The starting design is a 78-residue minibinder that lays three strands and its third helix against its target, a bacterial DUF2442 domain-containing protein.

Target: MSTSTIDTSFHTASKVSLNDVSLTVDLTDGRTISVPLAWFPRLLHGTPTERQNWRLIAGGTGIHWADLDEDISVENLLSGKSSGESQSSLQKWLALRTSTSPRE

Starting design: MTKKELIKELKEKGLENSPDMTIRYAKKDGKNYFILGNPKGYLILPIKSKKDLKIIWEVLSKIQREEFRFIYKKYILQ

Predicted starting complex, target first:
């Protein structure tokens, strides 16, 4: 019978800040990482209100924007990875935003 | 595990109907675990099959399901 503990040493966010050009994430280990907002086209196309409506999820390993249906992994930020969303997926999402006003 | 067993364990750990309960992911020796916790306690759940995922999903709030989907997409789907 093993008494080994589960390894939960993931990098986690403590604070998220955004402006028109940058996404900045403070980590619980004291580091700060800043990336171009354009790495995440859904954030780039979001309004300021939509961008600010974020919350930490999964114990701080992820960041969720409910209004944009966007999740960003802290692990991916540390690895230098931008959005993996295809151009066709992004265009579908953009089209839905412009066409969500139903004609009655 | 069964849904009744999960609910019993959540209650014993002070997690049942806890609005501040979060879901974390852990991996050990190639095995996947979900960790359900709040500041008062936690419960480590091995994920052995899709049935375990379904049972966990059924006890989560709408907000907690957003965390579940993030973990599922990031760590469970290849």
């Amino acid at each position: 019978m093993s008494t080994s503990t589960i390894d939960t040493s993931f990098h986690t966010a403590s604070k998220v800040s955004l402006n028109d050009v940058s996404l900045t994430v403070d980590l619980t280990d004291g580091r700060t990482i800043s990336v171009p907002l354009a790495w995440f086209p859904r954030l780039l196309h979001g309004t300021p209100t939509e961008r600010q409506n974020w919350r930490l999820i999964a114990g701080g390993t992820g960041i969720h924007w409910a209004d944009l249906d966007e999740d960003i992994s802290v692990e991916n930020l540390l690895s230098g990875k931008s959005s993996g969303e295809s151009q066709s997926s992004l265009q579908k999402w953009l089209a839905l935003r412009t066409s969500t006003s139903p004609r009655e | 595990m069964t849904k009744k067993e999960l609910i019993k364990e959540l209650k014993e750990k002070g997690l049942e109907n806890s609005p501040d309960m979060t879901i974390r992911y852990a991996k050990k020796d190639g095995k996947n675990y979900f960790i359900l916790g709040n500041p008062k306690g936690y419960l480590i759940l091995p994920i052995k099959s899709k049935k375990d995922l379904k049972i966990i999903w059924e006890v989560l709030s709408k907000i907690q399901r957003e965390e579940f989907r993030f973990i599922y997409k990031k760590y469970i789907l290849q």

The binder's strands meet the target's N-terminal stretch, from Thr5 to Phe10. Helix 3 lies across the target's strands and loops from Arg55 to Asn76, with the binder's Phe70 in the middle. Structures and binding outcomes here are all computed, and none has experimental support.

The first design changes Tyr75, which rests on the target's Phe10 from helix 3, to Met. What follows is a predicted impairment of binding. No reliable pose emerges, so contacts cannot explain the loss, and the starting sequence remains the working design.

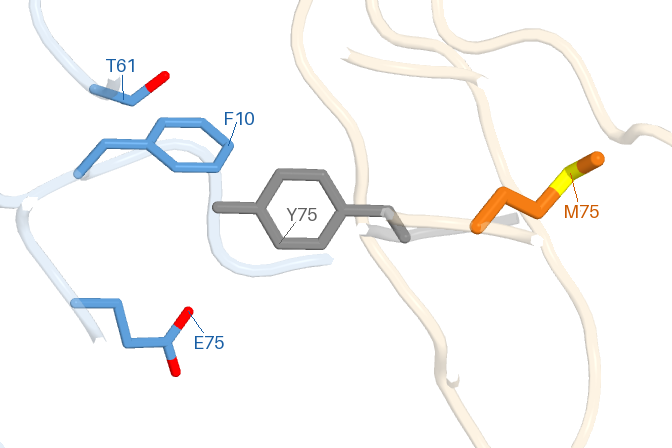
Tyr75 to Met near the target's Phe10, Thr61 and Glu75, with the old side chain gray, the new one orange and target residues blue. Throughout, dashed lines are the polar contacts of just the one model drawn; only those that persist from model to model count as bonds in the text.

Tyr42, on strand 3, has no persistent contact with the target. Should the binder carry Tyr42 to His, its predicted affinity will hold about steady. The histidine finds no lasting partner either, which probably explains the indifference, and Tyr42 stays.

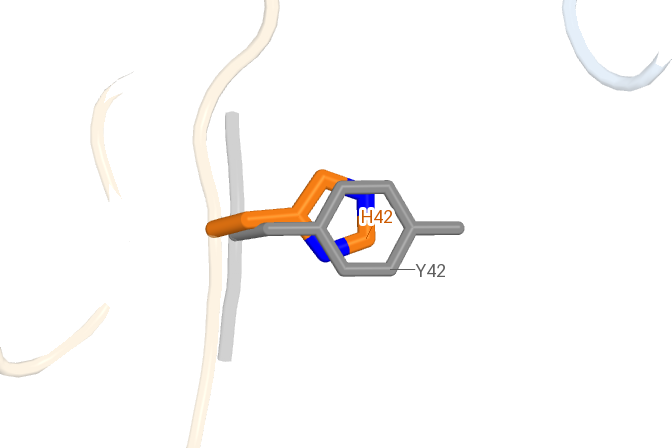
Tyr42 to His, with no target residue close enough to draw.

Arg24, on strand 1, lies against the target's Gly59. With Arg24 to Phe, the modelled binder appears to bind less tightly. Its placement becomes uncertain, perhaps because a rigid ring cannot follow the target's loop as a flexible arginine can.

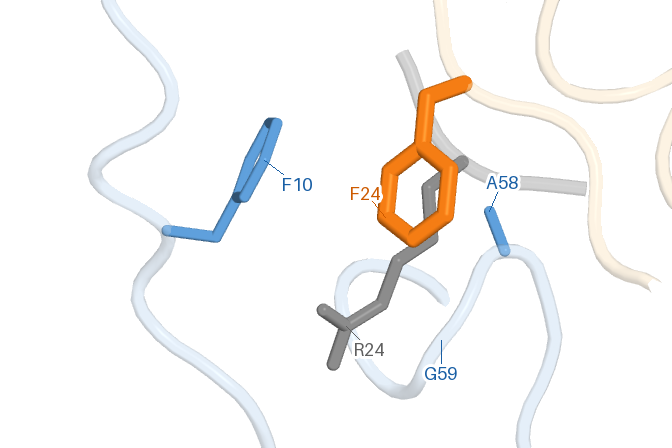
Arg24 to Phe near the target's Phe10, Ala58 and Gly59.

Next comes Ile63 to Lys, in helix 3, where the isoleucine makes a backbone hydrogen bond to the target's Arg55. Compared with the working design, this binder shows a gain in predicted affinity. Lys63 keeps the bond and also packs against Arg55, so its long aliphatic stem may outweigh the cost of pairing like charges. It is carried forward.

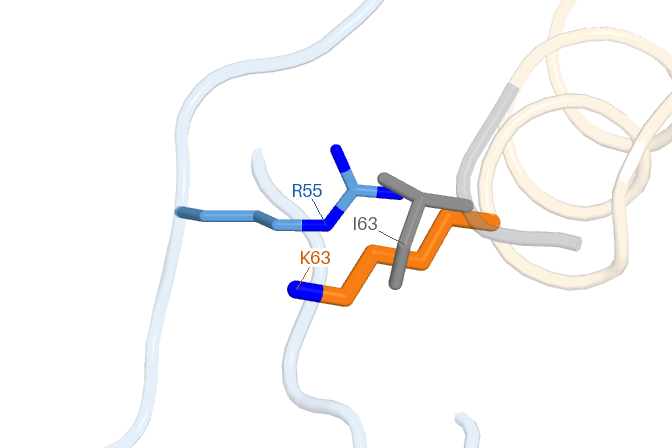
Ile63 to Lys beside the target's Arg55.

On strand 3, Ile44 touches the target's Thr3 and Ile6. Shortening Ile44 to Val has essentially no net effect on predicted binding. Valine makes no consistent contact, which suggests this packing contributes little. The working design keeps isoleucine.

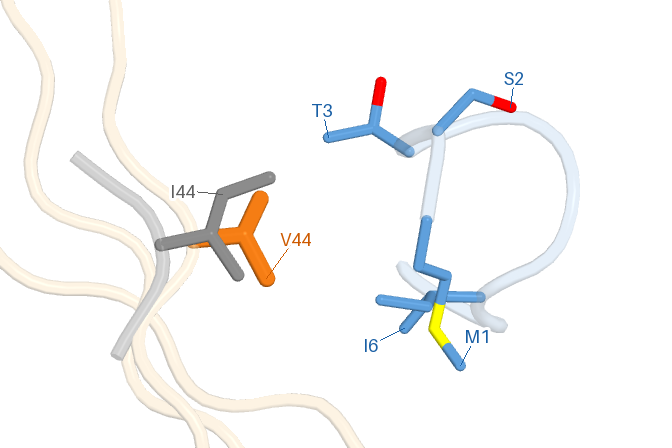
Ile44 to Val near the target's Met1, Ser2, Thr3 and Ile6.

Ala26, on strand 1, sits against the target's Ile6. If the binder carries Ala26 to Val, its computed affinity falls sharply. No dependable pose is found, and I suspect the branched side chain crowds the target's N-terminal stretch.

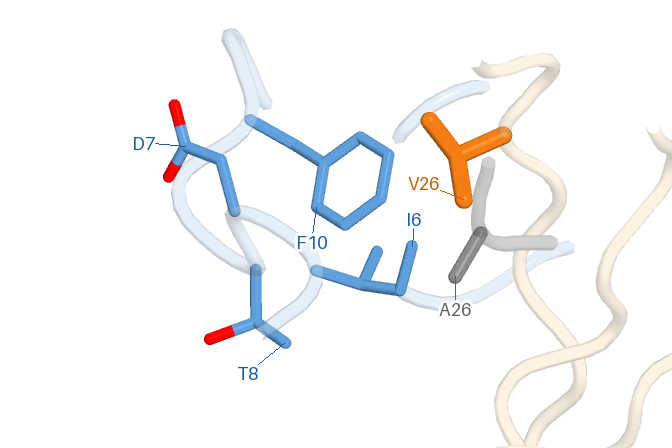
Ala26 to Val near the target's Ile6, Asp7, Thr8 and Phe10.

The binder's Phe70 nestles among the target's Ile57, Ala58, Thr61, Gly62, Asp71 and Ser73. With Phe70 to Leu, binding is predicted to be far weaker. The binder has no settled position, presumably because leucine, though hydrophobic, cannot cover this patch as a broad, flat ring does.

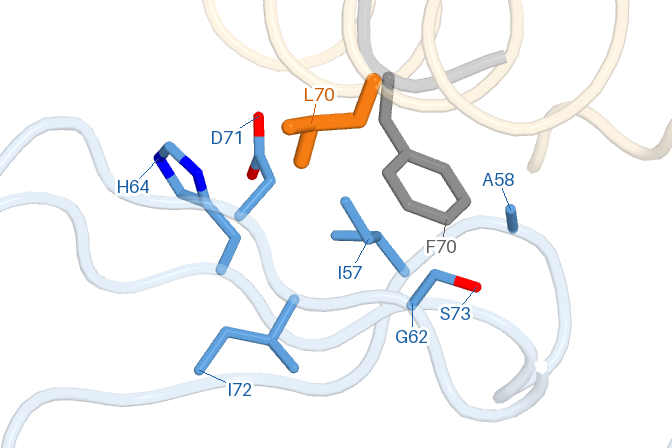
Phe70 to Leu, overlaid on the working design's pose, among the target's Ile57, Ala58, Gly62, His64, Asp71, Ile72 and Ser73.

Tyr75 to Phe removes only the hydroxyl from the ring that meets the target's Phe10. Against the working design, this binder shows a large loss of predicted affinity and cannot be placed with confidence. Tyr75 shows no hydrogen bond to the target, so the contacts do not explain this sensitivity.

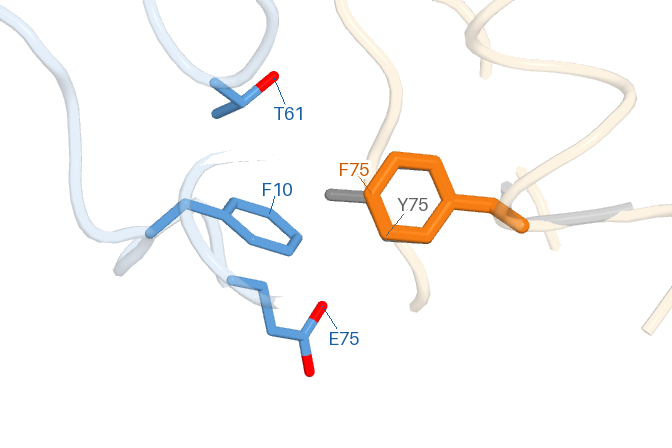
Tyr75 to Phe, overlaid on the working design's pose, near the target's Phe10, Thr61 and Glu75.

Tyr25 also leans on the target's Phe10, from strand 1. Changing Tyr25 to Gly severely impairs predicted binding and leaves no convincing pose. Glycine offers Phe10 no side chain and may also loosen the strand.

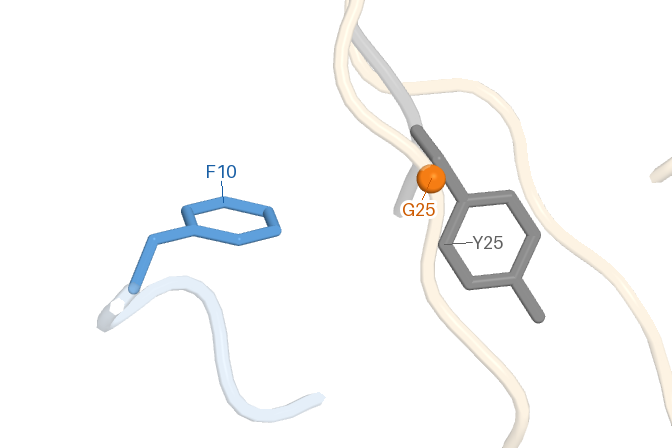
Tyr25 to Gly beside the target's Phe10.

Tyr25 to Asn puts a small polar group at that same contact with the target's Phe10. Should the binder carry it, its expected affinity will drop steeply. Again the pose is unresolved, and the two substitutions together suggest that Phe10 needs a large, probably aromatic, partner here.

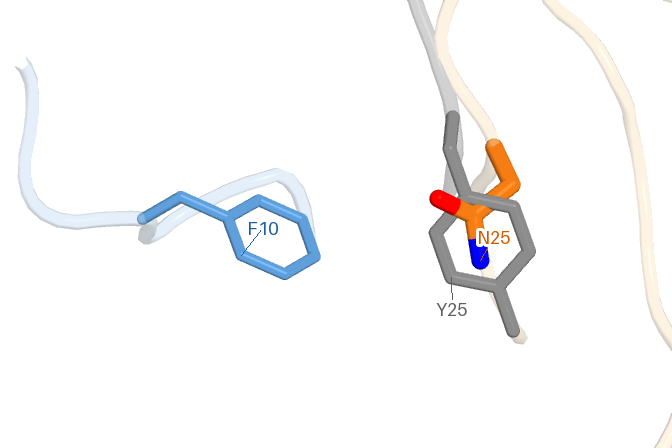
Tyr25 to Asn, overlaid on the working design's pose, beside the target's Phe10.

Lys74, in helix 3, packs against the target's Ser73 and Glu75, forming a salt bridge with Glu75 and a hydrogen bond to Asn76. With Lys74 to Tyr, the binder is predicted to bind more tightly. The tyrosine gives up those polar links but stays on Ser73 and hydrogen-bonds to the backbone of the target's Asp71. The binder's Arg69 also gains a salt bridge to the target's Asp69, so the helix may be better seated. Tyr74 joins Lys63 in the working design.

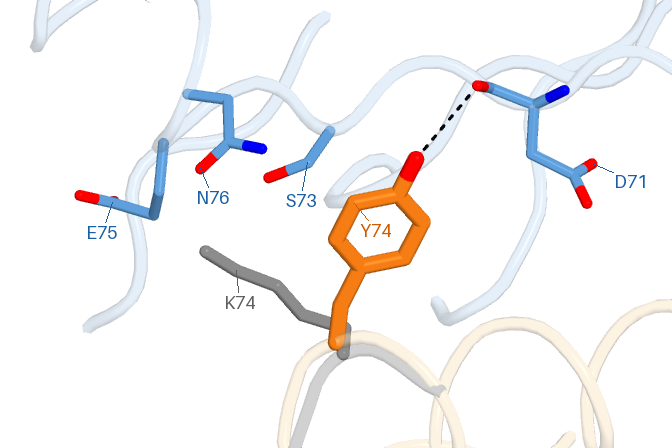
Lys74 to Tyr near the target's Asp71, Ser73, Glu75 and Asn76.

The binder's Glu67 lies on the target's Ile57 and hydrogen-bonds to the backbone of Ala58. Reversing its charge, Glu67 to Arg, brings a large loss of computed affinity relative to the working design. The binder adopts a different pose, in which Arg67 has no stable contact. The carboxylate probably accepts a bond from a backbone amide, which arginine's side chain cannot do.

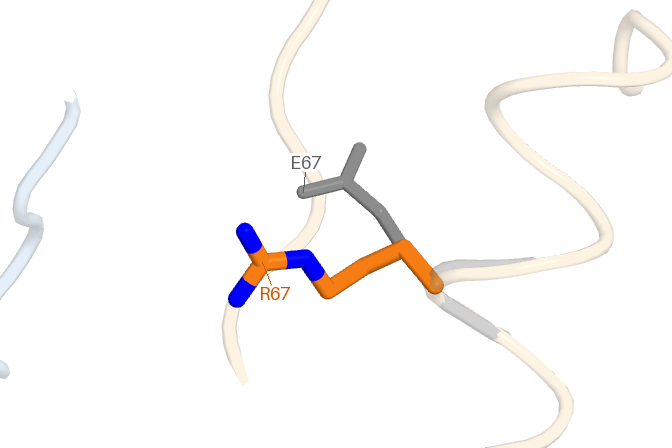
Glu67 to Arg, with the earlier binder overlaid on the variant's pose and no target residue close enough to draw.

Another design changes Tyr75 to Val, again opposite the target's Phe10. The predicted result is impaired binding. Valine still reaches Phe10, but the salt bridge from the binder's Arg69 to the target's Asp69 disappears, hinting that this position influences how the whole helix sits. Tyr75 is retained.

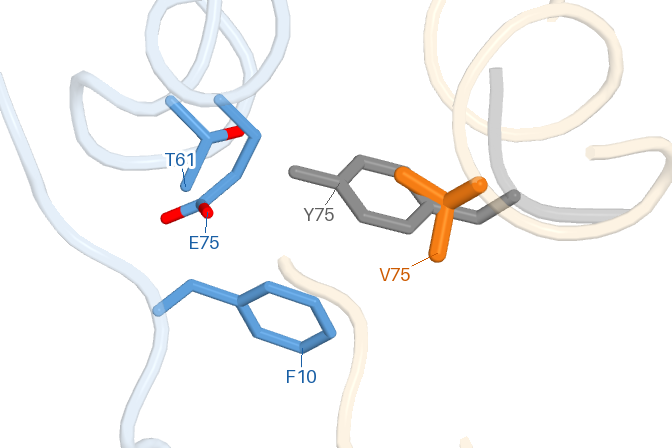
Tyr75 to Val near the target's Phe10, Thr61 and Glu75.

In the working design, Ala26 only grazes the target's Ile6, Asp7, Thr8 and Phe10. If the binder carries Ala26 to Gly, its predicted affinity rises. Glycine still brushes Ile6, Asp7 and Thr8, while the binder's neighbouring Lys27 gains a backbone-to-backbone hydrogen bond with Asp7. Removing the methyl seems to let the chains approach, which fits the earlier result with valine. Gly26 is kept.

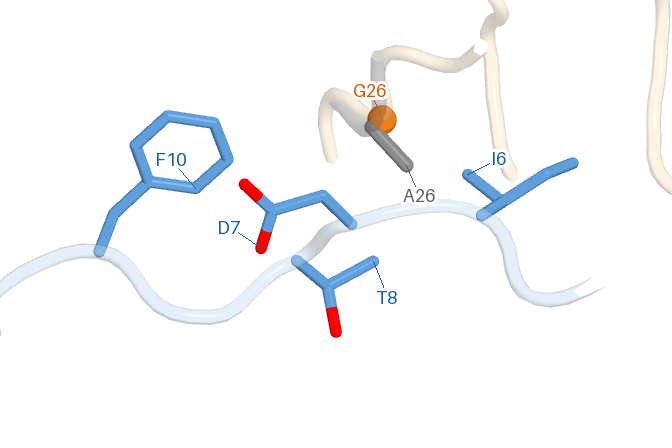
Ala26 to Gly near the target's Ile6, Asp7, Thr8 and Phe10.

Two substitutions now come together: Tyr42 to His, where the tyrosine has no lasting contact, and Tyr75 to Met, where it rests on the target's Phe10. With both, the modelled binder appears to bind more tightly. His42 packs against the target's Thr3, and Met75 against Phe10 and Thr61, although Tyr74 loses its hydrogen bond to the target's Asp71. Tried singly in the starting design, these substitutions were respectively neutral and harmful, so the gain may depend on their pairing or on the intervening changes. Neither can take the credit alone, and both go forward.

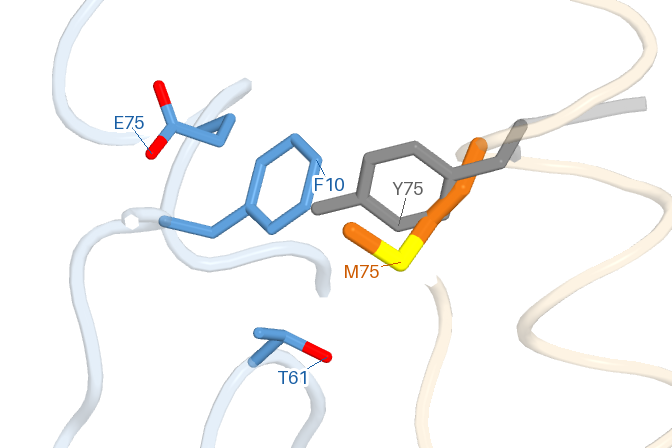
Tyr75 to Met, one of the paired substitutions, near the target's Phe10, Thr61 and Glu75.

Arg24 to His is then combined with Glu67 to Phe, replacing the residue on the target's Gly59 and the one that engages Ile57 and Ala58. Compared with the working design, this binder shows a large loss of predicted affinity and has no trustworthy pose. Phenylalanine cannot make the glutamate's hydrogen bond, but both positions proved sensitive earlier, so either substitution could be responsible.

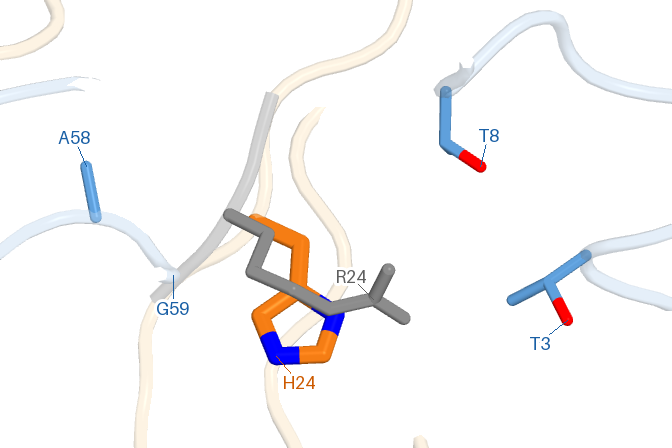
Arg24 to His, overlaid on the working design's pose, near the target's Thr3, Thr8, Ala58 and Gly59.

The best design overall carries Ala26 to Gly, Tyr42 to His, Ile63 to Lys, Lys74 to Tyr and Tyr75 to Met. It is predicted to bind far better than the starting design, with a confidently modelled interface.

Final design: MTKKELIKELKEKGLENSPDMTIRYGKKDGKNYFILGNPKGHLILPIKSKKDLKIIWEVLSKKQREEFRFIYKYMILQ

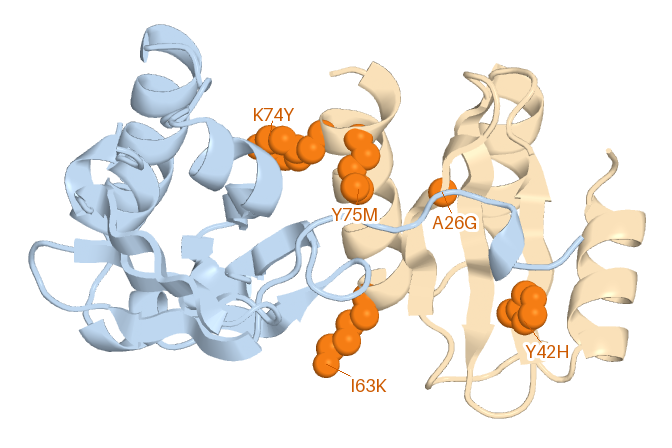
The final complex, with the target pale blue, the binder pale orange and the side chains that differ from the start shown as orange spheres.

Against this target, the predictions favor a binder anchored at two sites. Helix 3 needs the aromatic Phe70 on the patch around the target's Ile57, and Glu67 bonding to the target's Ala58 backbone. Around them, the binder's Lys63 and Glu66 engage the target's Arg55, its Arg69 pairs with the target's Asp69, and its Tyr74 covers the target's Ser73. On strand 1, the predictions favor a large ring at 25 against the target's Phe10, arginine at 24, and glycine at 26 so that the backbones can meet. Position 44 tolerates valine, while 75 depends on context, with methionine favored only alongside His42 and the other retained changes. The things to avoid are bulk at 26, small residues at 25, leucine at 70, a positive charge at 67, phenylalanine at 24, and phenylalanine or valine at 75.